Student: The binder covers a mostly helical surface of a UPF0033 domain-containing protein, along with an adjoining loop and a bit of strand.

The target is: MDQSFNFPKQSPETAGKDISDKKGNVLDLKGTPCPINYVKAKLFLENLEAGDNLQIILDEGEPIKNVPESLKNDGHKILSIEKTGEFYKVTVKKG

The starting minibinder, 64 residues long, is: PKSVNELTEAELLMAMGRIIAEEARRYGVSRRKEARVWMRARRYFASGRPAMPMRAIRRALREQ

In silico complex, binder last:
Amino acid sequence: MDQSFNFPKQSPETAGKDISDKKGNVLDLKGTPCPINYVKAKLFLENLEAGDNLQIILDEGEPIKNVPESLKNDGHKILSIEKTGEFYKVTVKKG
Amino acid sequence: PKSVNELTEAELLMAMGRIIAEEARRYGVSRRKEARVWMRARRYFASGRPAMPMRAIRRALREQ
């Protein structure tokens, strides 16, 4: 293994049969009001390792205005926010 | 571990209480004020009233 870039999530295609919560982490929070959406996101991130990514799906309005800000306040990094139809996909890097 | 979407209402309430306690320690807020803010936030949770976002919780912890 001369190219030691073997982060566990380096594989683009998960060839292994093992589907872990840490690979392609996605948390769907559509329909979840504040602050419960934030609580769920925070708890999910607590089960990840620093540097892991989480994609969160949020409704427009209060969720998209508040959840990313609160996660930044907790020390996580917002890598991107993408509007998809009537909702948003937020990519968060665990701090 | 259990997915966060599989948490019961009781488990979510406990987690919210933990988060409010953490915020209260961050702002140096007394246990009595922490408890008062927690009861207010829990009422919004249980009643299905409009959401109480985290910034409103933080403001309540910092105000009288």

How are edits judged?

Tutor: Each round compares an edited binder with the template, the best design so far. All structures and binding outcomes come from calculation, and none is measured.

Student: Round 1 is Ile57Glu. In the binder's third helix, Ile57 rests against target Pro35. What happens?

Tutor: Predicted binding is greatly reduced, and the variant cannot be placed reliably on the target. A charge is probably costly against the nonpolar proline ring.

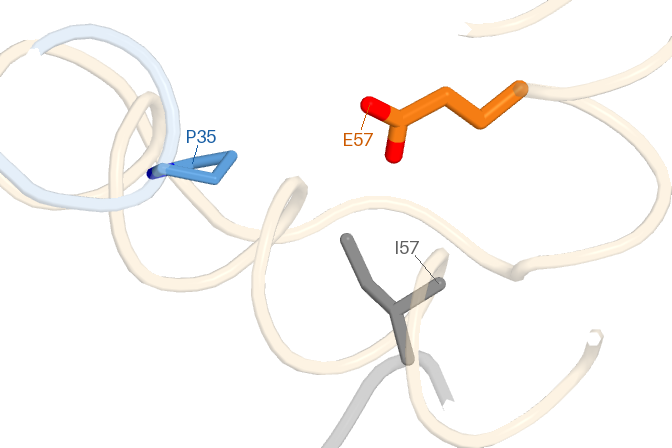
Ile57Glu overlaid on the earlier pose near target Pro35, with the old side chain gray, the new one orange and target residues blue. Only one of the repeated predictions is pictured each time, with dashes for its possible hydrogen bonds; only those that persist from model to model count as bonds in the text.

Student: What about Met16Leu, in the first helix? The methionine lies against target Pro35 and Val39.

Tutor: Predicted binding is improved, and this becomes the template. Leucine has the same partners, so contacts alone don't explain the gain. Being less flexible, it may lose less freedom on binding.

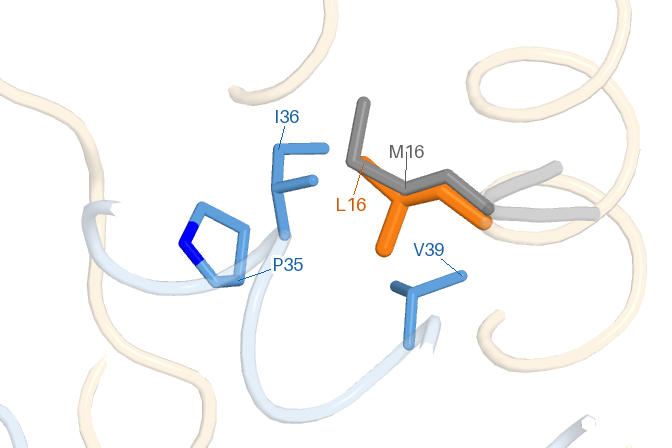
Met16Leu beside target Pro35, Ile36 and Val39.

Student: Ala51Arg changes a binder loop residue that sits against target Cys34. How does it fare?

Tutor: Predicted binding is essentially unchanged, so the template keeps alanine. Arginine only grazes target Pro33 and Cys34, and its length apparently adds little.

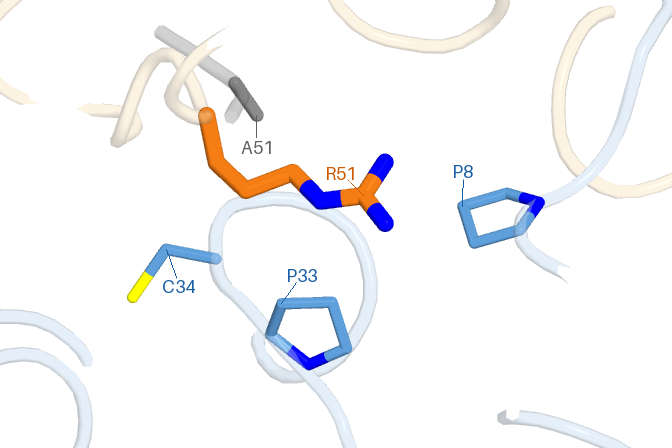
Ala51Arg near target Pro8, Pro33 and Cys34, with the old binder overlaid on the new pose.

Student: And Glu23Asn? This first-helix glutamate lies near target Asp74, which is also negative.

Tutor: The calculation favors it, and it is carried forward. Asparagine brushes target Asn73, while binder Arg55 gains a salt bridge to target Glu62 and a backbone hydrogen bond to target Asn66. Relief of charge repulsion is a likely reason.

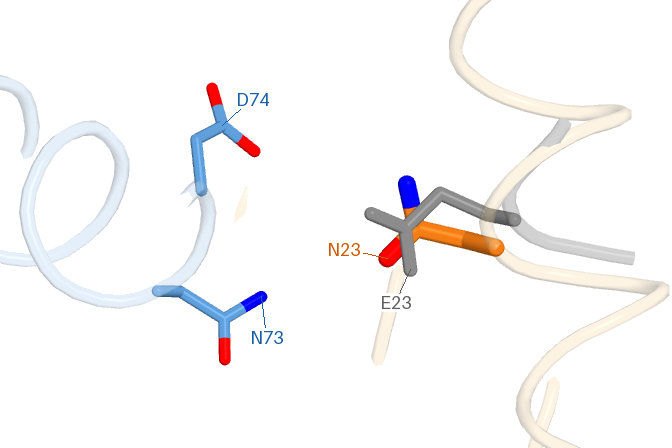
Glu23Asn beside target Asn73 and Asp74.

Student: Round 5 is Met52Asn, in the binder loop, where methionine lightly touches target Cys34 and Pro35.

Tutor: Predicted affinity is much lower. Asparagine hydrogen-bonds to target Glu62 and Asn66, and binder Pro53 meets target Pro35, but binder Arg55 loses its newly gained bonds. The asparagine may compete for the same partners.

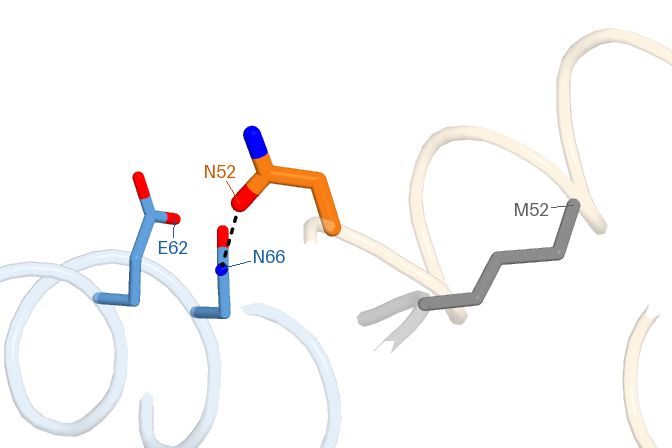
Met52Asn near target Glu62 and Asn66, with the old binder overlaid on the new pose.

Student: How does Met54Val do? In the third helix, Met54 nestles against target Tyr38 and Ser70, with a backbone hydrogen bond to target Asn66.

Tutor: It is strongly disfavored by the calculation. Valine touches target Pro35, Tyr38 and Ser70, and binder Arg55 loses its backbone bond to target Asn66. A short, branched side chain probably fills this space less well, and suits a helix less.

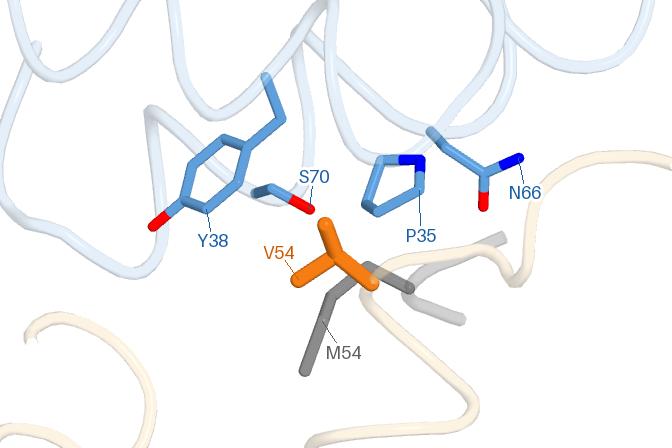
Met54Val among target Pro35, Tyr38, Asn66 and Ser70.

Student: And Met54His, replacing that same methionine against target Tyr38 and Ser70?

Tutor: By the score, it is far inferior. Histidine hydrogen-bonds to target Ser70 and touches target Asn73 but leaves Tyr38, while binder Arg55 trades target Glu62 for Glu69. A polar bond seemingly cannot replace methionine's fit against the tyrosine.

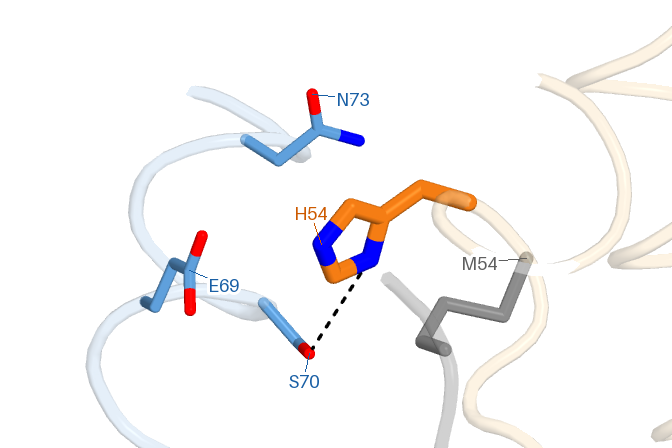
Met54His near target Glu69, Ser70 and Asn73, with the old binder overlaid on the new pose.

Student: Next is Arg26Lys, in the first helix. The arginine just reaches target Asn73.

Tutor: Predicted affinity stays about level, and arginine is kept. Lysine makes the same glancing contact with the same charge, which may be why little changes.

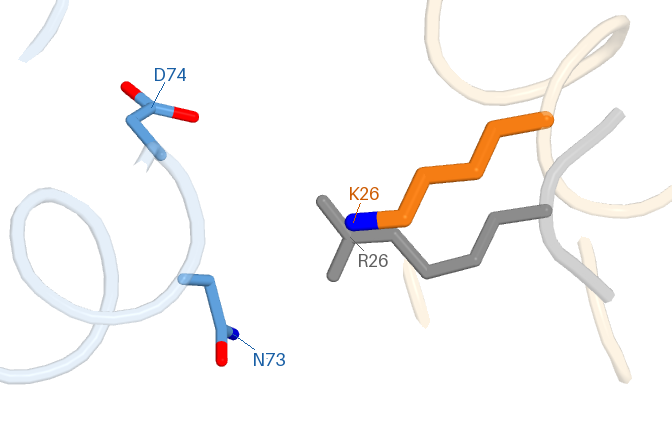
Arg26Lys beside target Asn73 and Asp74.

Student: What of Leu7Asn, in the binder's opening loop? Leucine makes only slight contact with target Leu43.

Tutor: Predicted binding is sharply reduced. Asparagine skims target Lys40 and Leu43, and binder Val4 comes away from target Leu27, Lys40 and Leu43. Leucine plausibly supports the loop that positions Val4.

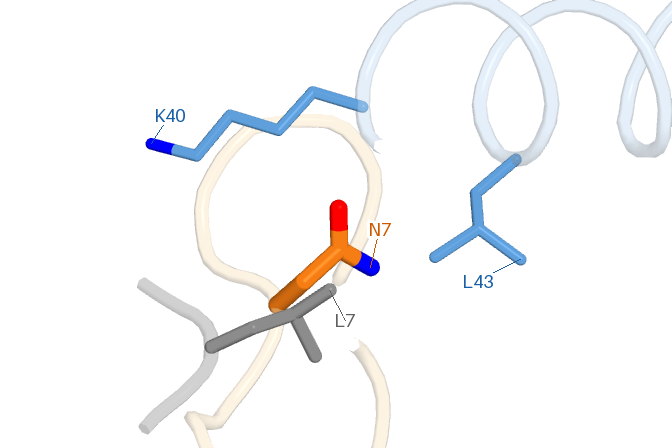
Leu7Asn beside target Lys40 and Leu43.

Student: Round 10 is Val4Leu. The valine sits among target Leu27, Lys40, Leu43 and Phe44.

Tutor: Predicted affinity is lower. Leucine keeps those partners, although binder Met54 loses touch with target Ser70. The local contacts offer no clear explanation; the extra bulk may nudge the binder.

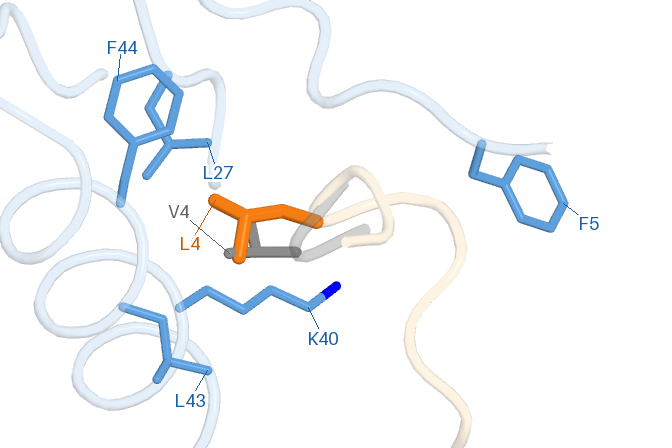
Val4Leu among target Phe5, Leu27, Lys40, Leu43 and Phe44.

Student: And Val4Phe, at that same largely nonpolar patch?

Tutor: The calculation disfavors it heavily. Phenylalanine retains only target Phe44, and binder Met54 again leaves target Ser70. The ring is probably too large to settle where valine does.

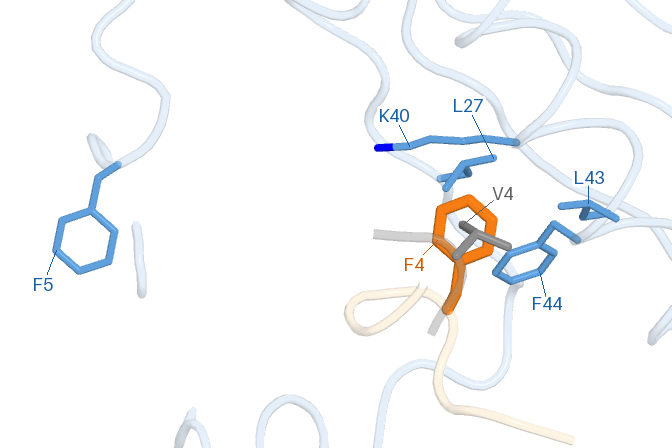
Val4Phe among target Phe5, Leu27, Lys40, Leu43 and Phe44.

Student: What about Ala51Gly? In the current template, the alanine lightly touches target Cys34 and Pro35.

Tutor: Predicted affinity is higher, and the edit joins Leu16 and Asn23 in the template. Glycine's backbone hydrogen-bonds to that of target Cys34, and binder Arg26 bonds to the backbone of target Asn73. Glycine's flexibility may let the two loops meet more closely.

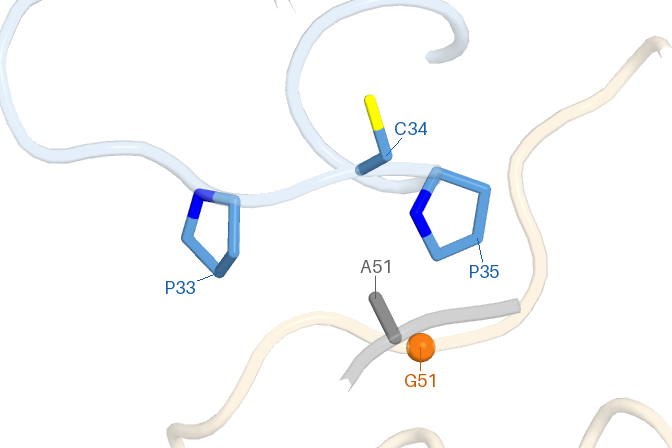
Ala51Gly beside target Pro33, Cys34 and Pro35.

Student: Round 13 repeats Met54Val on this template, where methionine still contacts target Tyr38, Ser70 and Asn66.

Tutor: Predicted binding is again greatly reduced. Valine touches target Pro35 and Tyr38 and keeps the backbone bond, but misses Ser70. Binder Arg58 gains a salt bridge to target Asp74, yet methionine's shape seems to matter more.

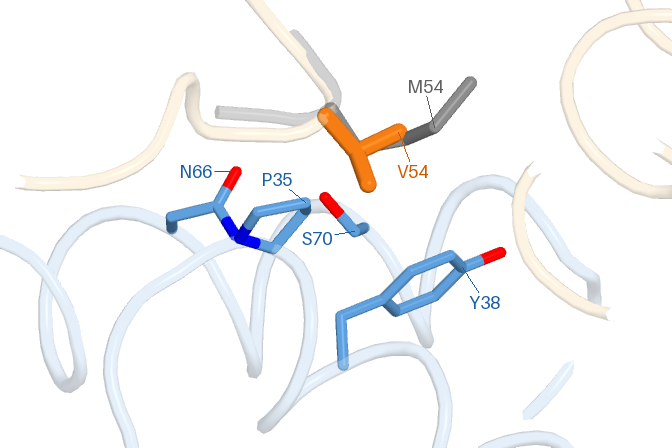
Met54Val with target Pro35, Tyr38, Asn66 and Ser70.

Student: Met52Asn also returns, with methionine still grazing target Cys34 and Pro35. What happens here?

Tutor: It scores as far inferior. Asparagine hydrogen-bonds to target Asn66, the binder shifts, and binder Glu22 loses its salt bridge to target Lys42. On both templates, a new polar bond here appears to come at the expense of others.

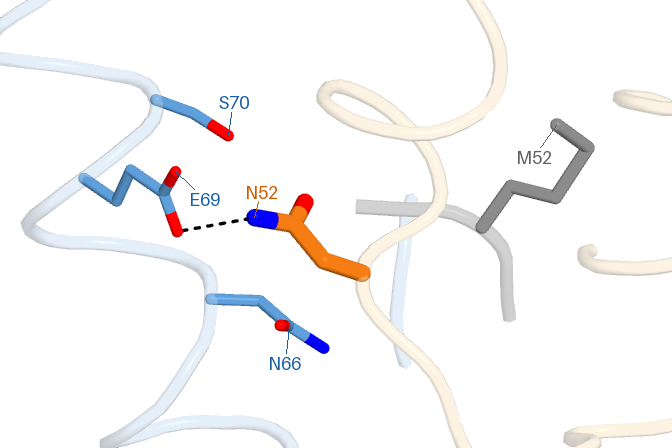
Met52Asn near target Asn66, Glu69 and Ser70, with the old binder overlaid on the new pose.

Student: How about Val4Ile, where valine meets target Leu27, Lys40, Leu43 and Phe44?

Tutor: It is disfavored by the calculation. Isoleucine keeps all but Leu27, and binder Asn5 loses its hydrogen bond to target Lys40. As with leucine and phenylalanine, this suggests a space sized for valine.

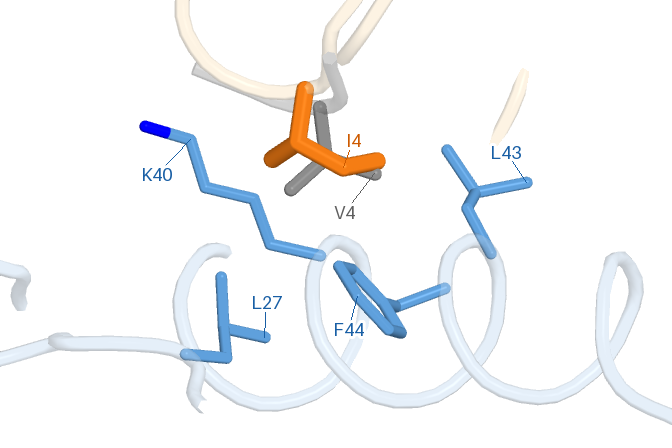
Val4Ile among target Leu27, Lys40, Leu43 and Phe44.

Student: Round 16 is Ala15Val. This first-helix alanine lies against target Leu43.

Tutor: Predicted binding is reduced. Valine reaches target Val39 as well, but binder Pro50, Met54 and Arg58 lose contact with target Pro33, Ser70 and Asn73, respectively. Added bulk may disturb the fit farther away.

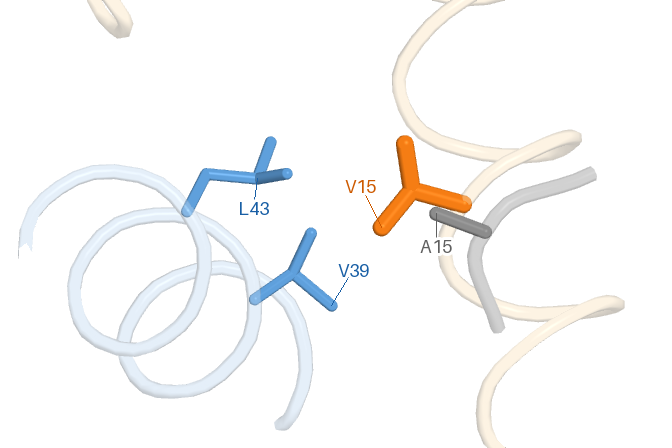
Ala15Val beside target Val39 and Leu43.

Student: And Gly51Tyr? The glycine shares a backbone hydrogen bond with target Cys34.

Tutor: Predicted affinity comes out lower. Tyrosine lies against target Cys34 and Glu62, but the binder moves, losing that bond and the one from binder Met54 to target Asn66. Since arginine scores like alanine here, the cost may lie more in losing glycine than in size.

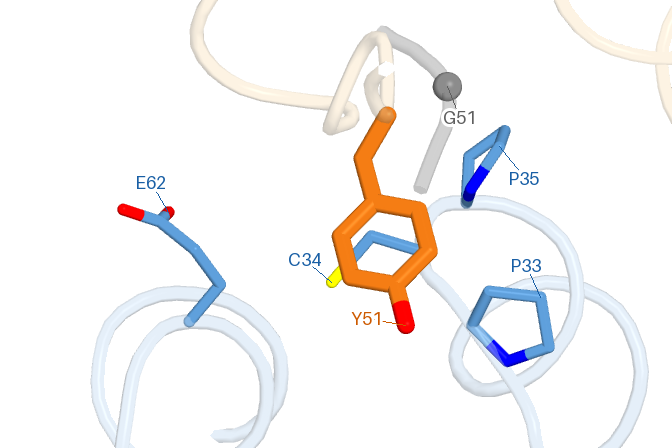
Gly51Tyr among target Pro33, Cys34, Pro35 and Glu62.

Student: Which design is best overall?

Tutor: The one carrying Met16Leu, Glu23Asn and Ala51Gly. Its predicted binding is greatly improved over the start, and its interface is modelled with confidence.

Its sequence is: PKSVNELTEAELLMALGRIIAENARRYGVSRRKEARVWMRARRYFASGRPGMPMRAIRRALREQ

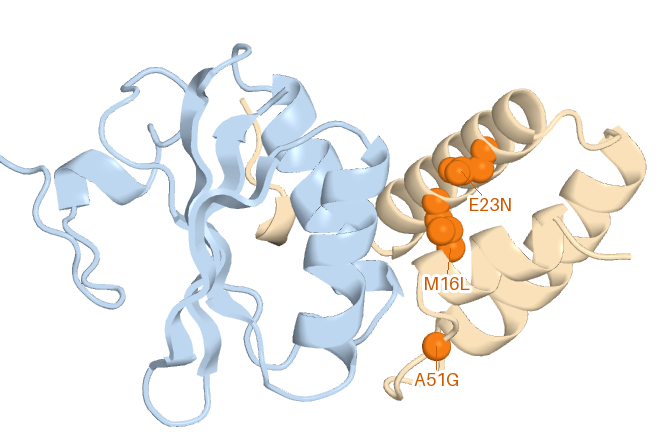
The final complex, with the target pale blue, the binder pale orange and the side chains that differ from the start as orange spheres.

Student: So what does this target want from a binder?

Tutor: The predictions favor closely fitted nonpolar side chains: binder Val4 against target Leu27, Lys40, Leu43 and Phe44, a small Ala15 against target Leu43, Leu16 against target Pro35 and Val39, and a long, flexible Met54 against target Tyr38 and Ser70. They also favor glycine at binder position 51, bonding to the target backbone, and neutral asparagine at 23, near target Asp74.

In the model, binder Ile19 and Phe45 add nonpolar contact, while binder Glu22, Arg55 and Arg58 form salt bridges with target Lys42, Glu62 and Glu69, though no edit tests these directly.

The predictions disfavor extra bulk at binder positions 4 and 15, valine or histidine at 54, and tyrosine in place of Gly51. They also disfavor the polar replacements tried for binder Leu7, Met52 and Ile57, even though those residues touch little of the target.